Editing a nanobody against a DUF736 family protein

The binder covered a stretch of beta strands and adjoining loops on a DUF736 family protein from Rhizobiaceae. This surface combined a patch of aliphatic and aromatic side chains, an exposed glutamate on a strand, and a polar loop bearing both positive and negative charges. The binder was a nanobody of 114 residues. All structures and effects on binding described here came from computation, not measurement.

Target sequence: MATTIATLTQKTDGSLEGVFATIRVNAPIAIVPNASKASEEAPDYRVIHRKTGFEIGAAWNRIARQTGEEYLSVKLEAPEIGVIFGNLAPAPGGDPNRKVILWNNPA

Starting nanobody: QVQLVESGGGLVQAEGSLRLSCLVSGDLFSIAILGWYRQAPGKQREFVARIMRSGSLDYADSVRGRFTISKDNSKKTLYLQMGSLQPEDTAVYYCRLSLFSVYWGQGTQVTVSS

Residues were numbered sequentially along each chain, without an antibody numbering scheme. Of the nanobody's three binding loops, CDR1 met target Pro33, Asn61 and Glu70, CDR2 reached from Ile63 to the loop around Lys37, and CDR3 lay against the nonpolar patch around Tyr45. Each variant was built on the working design, the best so far, and compared with it. Every edit was in the binder.

The first variant, F100Y in CDR3, left the modelled interface about as good as before. Phe100 had nestled among target residues including Leu16, Tyr45, Leu72 and Leu88. Tyrosine kept these contacts and added a hydrogen bond to the target's Gly14 backbone, but left Ser15 and Ile31, while binder residues 99 and 101 lost their hydrogen bonds to target Gln10. Gains and losses apparently cancelled, and the starting nanobody remained the working design.

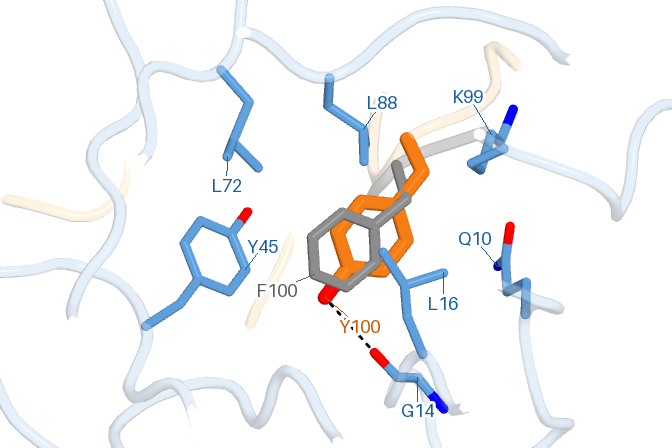
F100Y among target Leu16, Tyr45, Leu72 and Leu88, with the old side chain gray, the new one orange and target residues blue. Only one of the repeated predictions is pictured each time, with dashes for its possible hydrogen bonds; only those that persist from model to model count as bonds in the text.

R53P, in CDR2, was disfavored by the calculation. Arg53 had formed a salt bridge with target Asp44 and hydrogen bonds to the backbone of Asn34 and Asp44. Proline, which has neither a charge nor a hydrogen bond donor, only grazed target Asn61, and binder Ser54 lost its bond to Glu40. The arginine's polar contacts were probably missed.

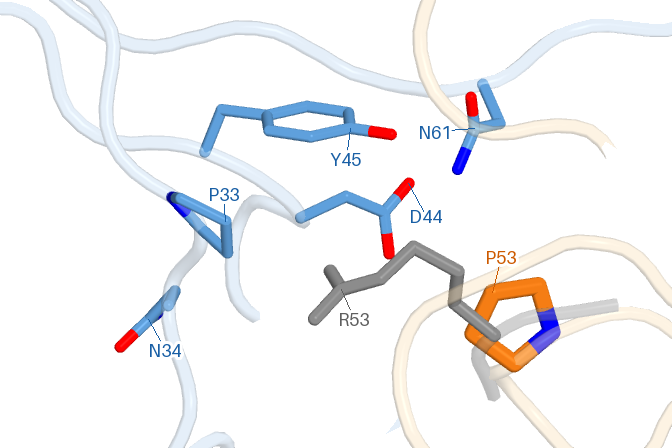
R53P beside target Asn34, Asp44 and Asn61.

With R50F, also in CDR2, the modelled interface deteriorated sharply. Arg50 had rested against target Ile63, paired with Glu70 and bonded to the Gly68 backbone. The variant could not be placed reliably on the target, but a rigid, uncharged ring seemed a poor substitute for a flexible cation beside a glutamate.

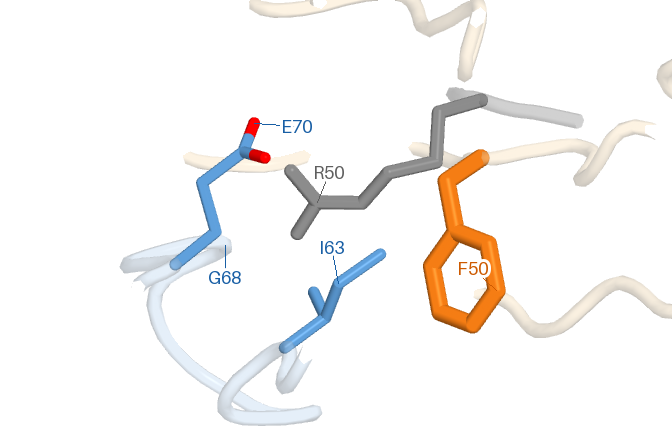
R50F with target Ile63, Gly68 and Glu70.

The calculation disfavored F100V in CDR3. No dependable binding geometry emerged, so the valine's contacts were unknown. Since tyrosine had been tolerated here, the likely problem was that a small branched side chain could not span the target's nonpolar patch as a ring did.

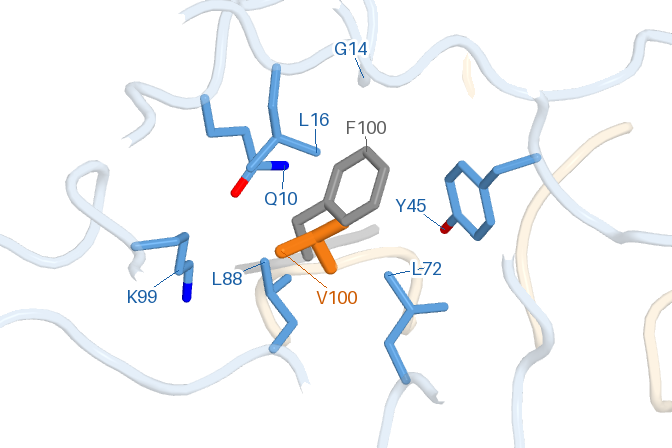
F100V with target Leu16, Tyr45, Leu72 and Leu88.

Next came R53S+S101N, in CDR2 and CDR3, and the modelled interface deteriorated. Ser53 made no lasting contact in place of the arginine's bonds, and binder Ser54 and Ser56 both let go of target Glu40. Asn101 kept the serine's bonds to target Lys99 and the Pro96 backbone, but not to Gln10. The loss at position 53 echoed the proline result, although either edit could have contributed.

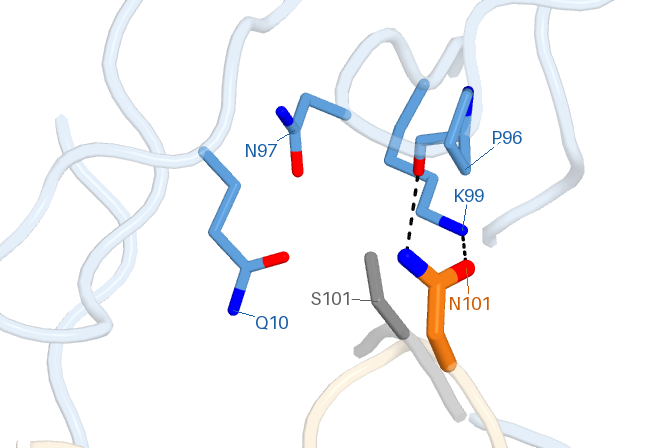
S101N near target Gln10, Pro96 and Lys99.

D58P+Y103F, in CDR2 and CDR3, was disfavored by the calculation. Both positions were peripheral: Asp58 had no regular partner and Pro58 merely brushed target Glu40, while Phe103 lost the tyrosine's faint contact with Gln10. Yet the nanobody shifted, and its Ile31 and Ile33 in CDR1 came away from the target. Local contacts did not explain this, though proline may have strained the backbone. The working design was still the starting sequence.

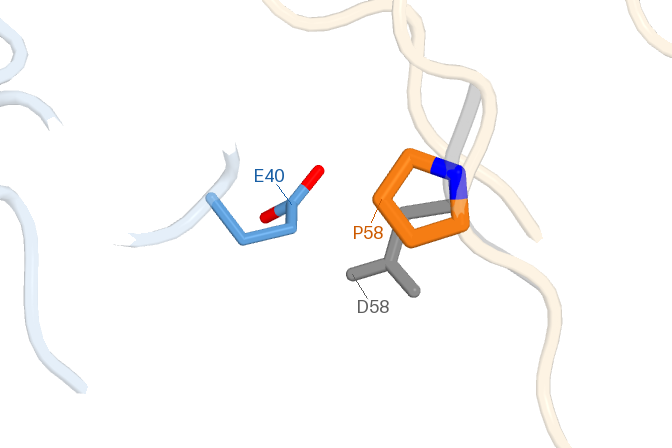
D58P near target Glu40, with the old binder superimposed on the new pose.

With S54K+F100Y, in CDR2 and CDR3, the modelled interface improved. Ser54 had touched target Lys37 and bonded to Glu40, whereas the longer lysine donated hydrogen bonds to the backbone of Glu40 and Ala42. Tyr100 again bonded to the Gly14 backbone and now also lay against Lys99. Some contacts disappeared, including the bond from binder Arg50 to target Gly68. Because F100Y alone had been neutral, the gain probably came from the lysine or from the combination. This variant became the working design.

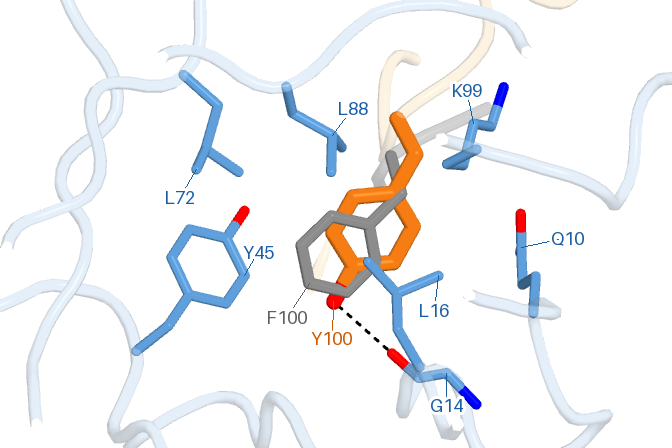
F100Y with target Gly14, Tyr45, Leu72 and Lys99.

G55T+R96A, in CDR2 and CDR3, was strongly disfavored by the calculation. Gly55 had no lasting contact, but Arg96 had formed a salt bridge with target Glu70, which alanine cannot do. The complex could not be modelled with confidence. Loss of the charge was a plausible cause, as was strain from replacing a flexible loop glycine.

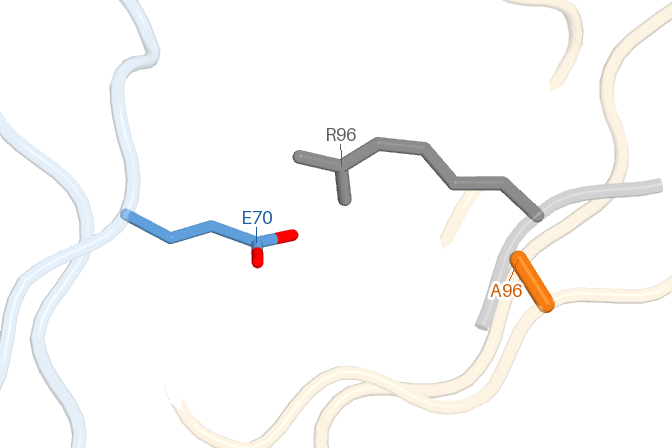
R96A beside target Glu70.

The modelled interface deteriorated markedly with D27Q+K54Y, in CDR1 and CDR2. Gln27 gained a hydrogen bond to the target's Asp13 backbone, where aspartate had offered none. Tyr54 exchanged the lysine's bonds for contact along target Lys37 to Glu40 and a bond to the Ala38 backbone, while binder Arg53 lost touch with Tyr45. These contacts did not account for so large a decline, and neither edit could be singled out.

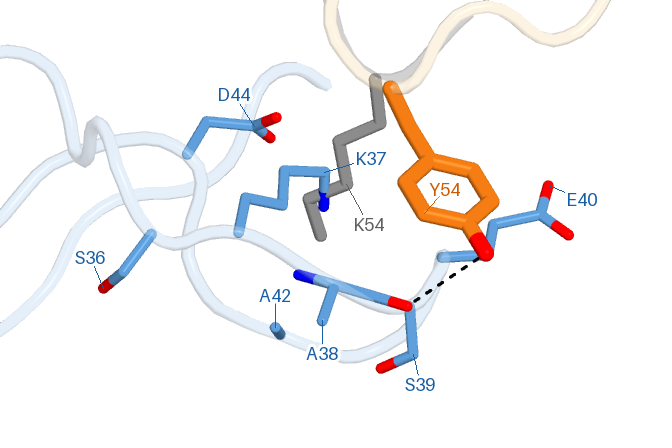
K54Y beside the target loop containing Lys37, Ala38, Ser39 and Glu40.

R53S+Y100F, in CDR2 and CDR3, was disfavored by the calculation. Ser53 formed hydrogen bonds with target Asp44 and Asn61, but gave up the arginine's salt bridge, backbone bonds and contact with Pro33 and Tyr45. Phe100 stayed in the nonpolar patch without the bond to Gly14, and several starting contacts returned. Since the two rings had earlier performed alike, losing Arg53 was the likelier cause.

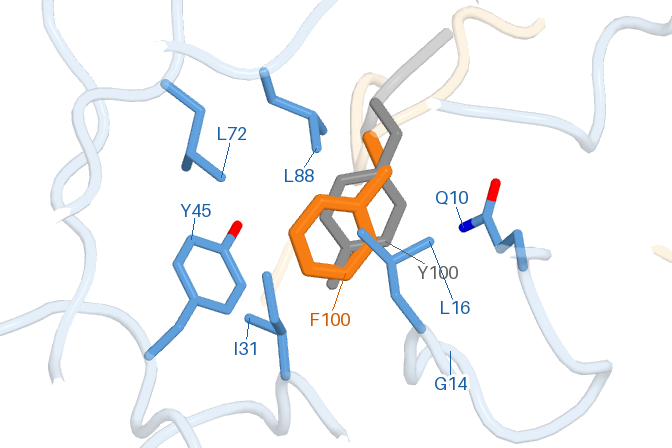
Y100F among target Gly14, Leu16, Tyr45 and Leu72.

For R50H+K54N, both in CDR2, the modelled interface deteriorated severely, and no trustworthy arrangement was found. Histidine, shorter than arginine and mostly neutral, was unlikely to reproduce the salt bridge with target Glu70. Asparagine may have fallen short of the backbone at Glu40 and Ala42 that lysine had reached. The result agreed with R50F without isolating position 50.

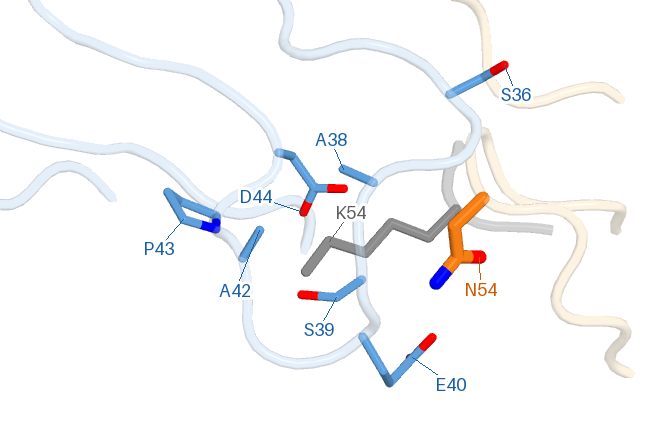
K54N near target Glu40 and Ala42, with the variant superimposed on the earlier design's pose.

The calculation strongly disfavored I33Q+K54T, in CDR1 and CDR2. Ile33 had leaned against target Asn61 and Glu70, but glutamine found no stable partner, and Thr54 traded the lysine's bonds for contact with Ser36. The nanobody moved, gaining contacts through Tyr100 but breaking the links from its Arg50, Met52 and Arg53 to target Glu70, Ile63 and Asn34, respectively. Either edit might have unseated it.

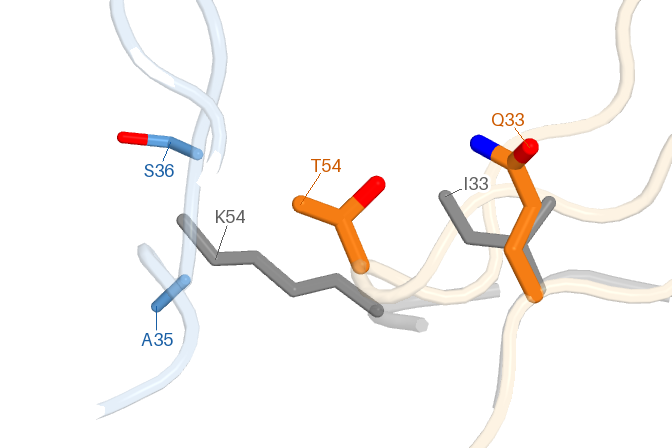
K54T+I33Q near target Ala35 and Ser36, with the old binder superimposed on the new pose.

S98Y, in CDR3, was favored by the calculation. Ser98 had formed a hydrogen bond with target Glu70, whereas the tyrosine lay against both Glu70 and Tyr71. Covering more of this strand apparently outweighed the loss of that bond, of the backbone bond from binder Tyr100 to target Lys99, and of the contact between binder Arg53 and target Tyr45. The edit joined Lys54 and Tyr100 in the working design.

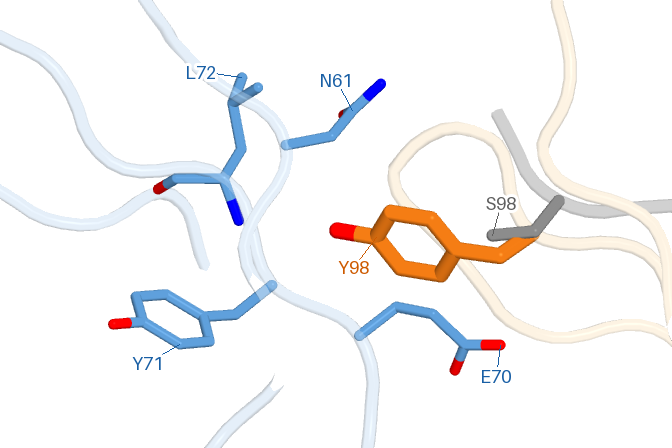
S98Y beside target Glu70, Tyr71 and Leu72.

After R96G, in CDR3, the modelled interface deteriorated steeply. The salt bridge with target Glu70 vanished, and glycine supplied nothing in its place. Binder Tyr37 picked up a hydrogen bond to that glutamate, but a neutral donor seemed unable to replace the charge, and glycine may also have loosened the loop. This single edit showed that removing Arg96 was enough for a large predicted loss.

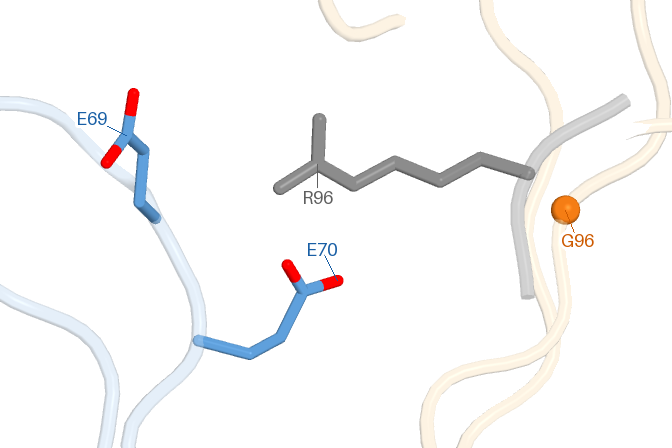
R96G near target Glu69 and Glu70.

M52L+Y98A, in CDR2 and CDR3, was heavily disfavored by the calculation, which gave no reliable placement. Met52 had touched target Asn61 and Ile63, and branched leucine may have fitted there differently. Alanine removed the ring that covered Glu70 and Tyr71 without restoring serine's hydroxyl. The blame could not be divided between them.

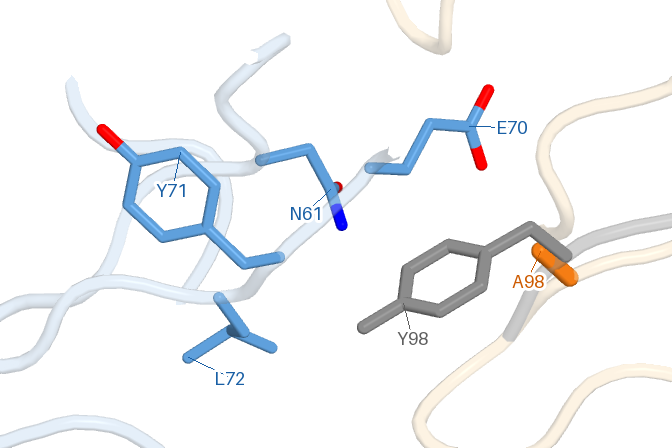
Y98A with target Glu70, Tyr71 and Leu72.

With K54L+L99V, in CDR2 and CDR3, the modelled interface improved. Lys54 had been bonded to the target's Ala42 backbone and touching Asp44; leucine instead settled along Lys37, Ala38 and Ser39, and binder Arg53 also gained contact with Lys37. Val99 only skimmed target Gln10 and Tyr45, where Leu99 had rested against Tyr45, and binder Met52 left Ile63. A nonpolar fit along the loop may have helped, but the edits were not separated, and Tyr54 had touched the same residues in a disfavored variant. Both edits entered the working design.

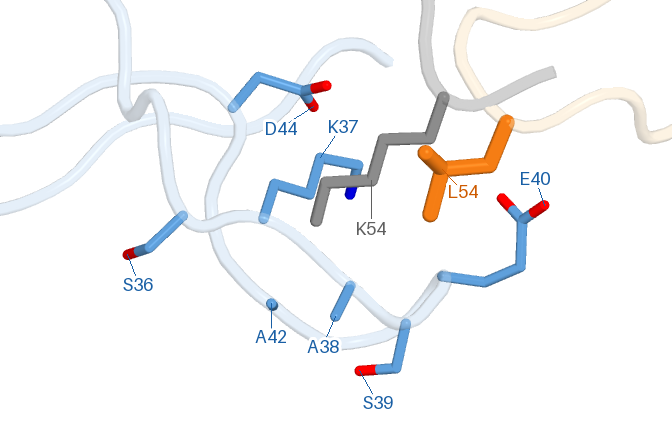
K54L beside target Lys37, Ala38 and Ser39.

That variant was the best overall. It differed from the start by S54L+S98Y+L99V+F100Y, and its confidently modelled interface was greatly improved.

Final nanobody: QVQLVESGGGLVQAEGSLRLSCLVSGDLFSIAILGWYRQAPGKQREFVARIMRLGSLDYADSVRGRFTISKDNSKKTLYLQMGSLQPEDTAVYYCRLYVYSVYWGQGTQVTVSS

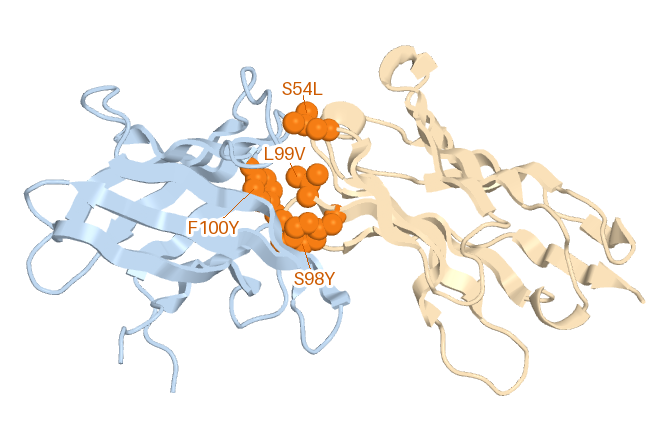
The final complex, with the target pale blue, the binder pale orange and side chains that differ from the start shown as orange spheres.

The predictions favored a binder with aromatic rings at two places in CDR3. Position 100 needed phenylalanine or tyrosine against the target's Leu16, Tyr45, Leu72 and Leu88. Position 98 did best with tyrosine over target Glu70 and Tyr71, where it finally also bonded to the Leu72 backbone. Arginine was preferred at position 96, paired with Glu70, at position 53, reaching the backbone of Asn34 and Asp44, and at position 50, although in the final model Arg50 retained only its contact with Ile63.

The evidence elsewhere came from combined edits. Lysine and then leucine at position 54, beside the target's Lys37 loop, appeared in favored variants, while tyrosine, asparagine and threonine appeared in disfavored ones. Valine was acceptable at position 99, and there was no support for changing the binder's Ile33, Met52, Gly55 or Asp58. Above all, the predictions argued against replacing the three arginines, shrinking the ring at position 100, or assuming that an added hydrogen bond meant a better interface.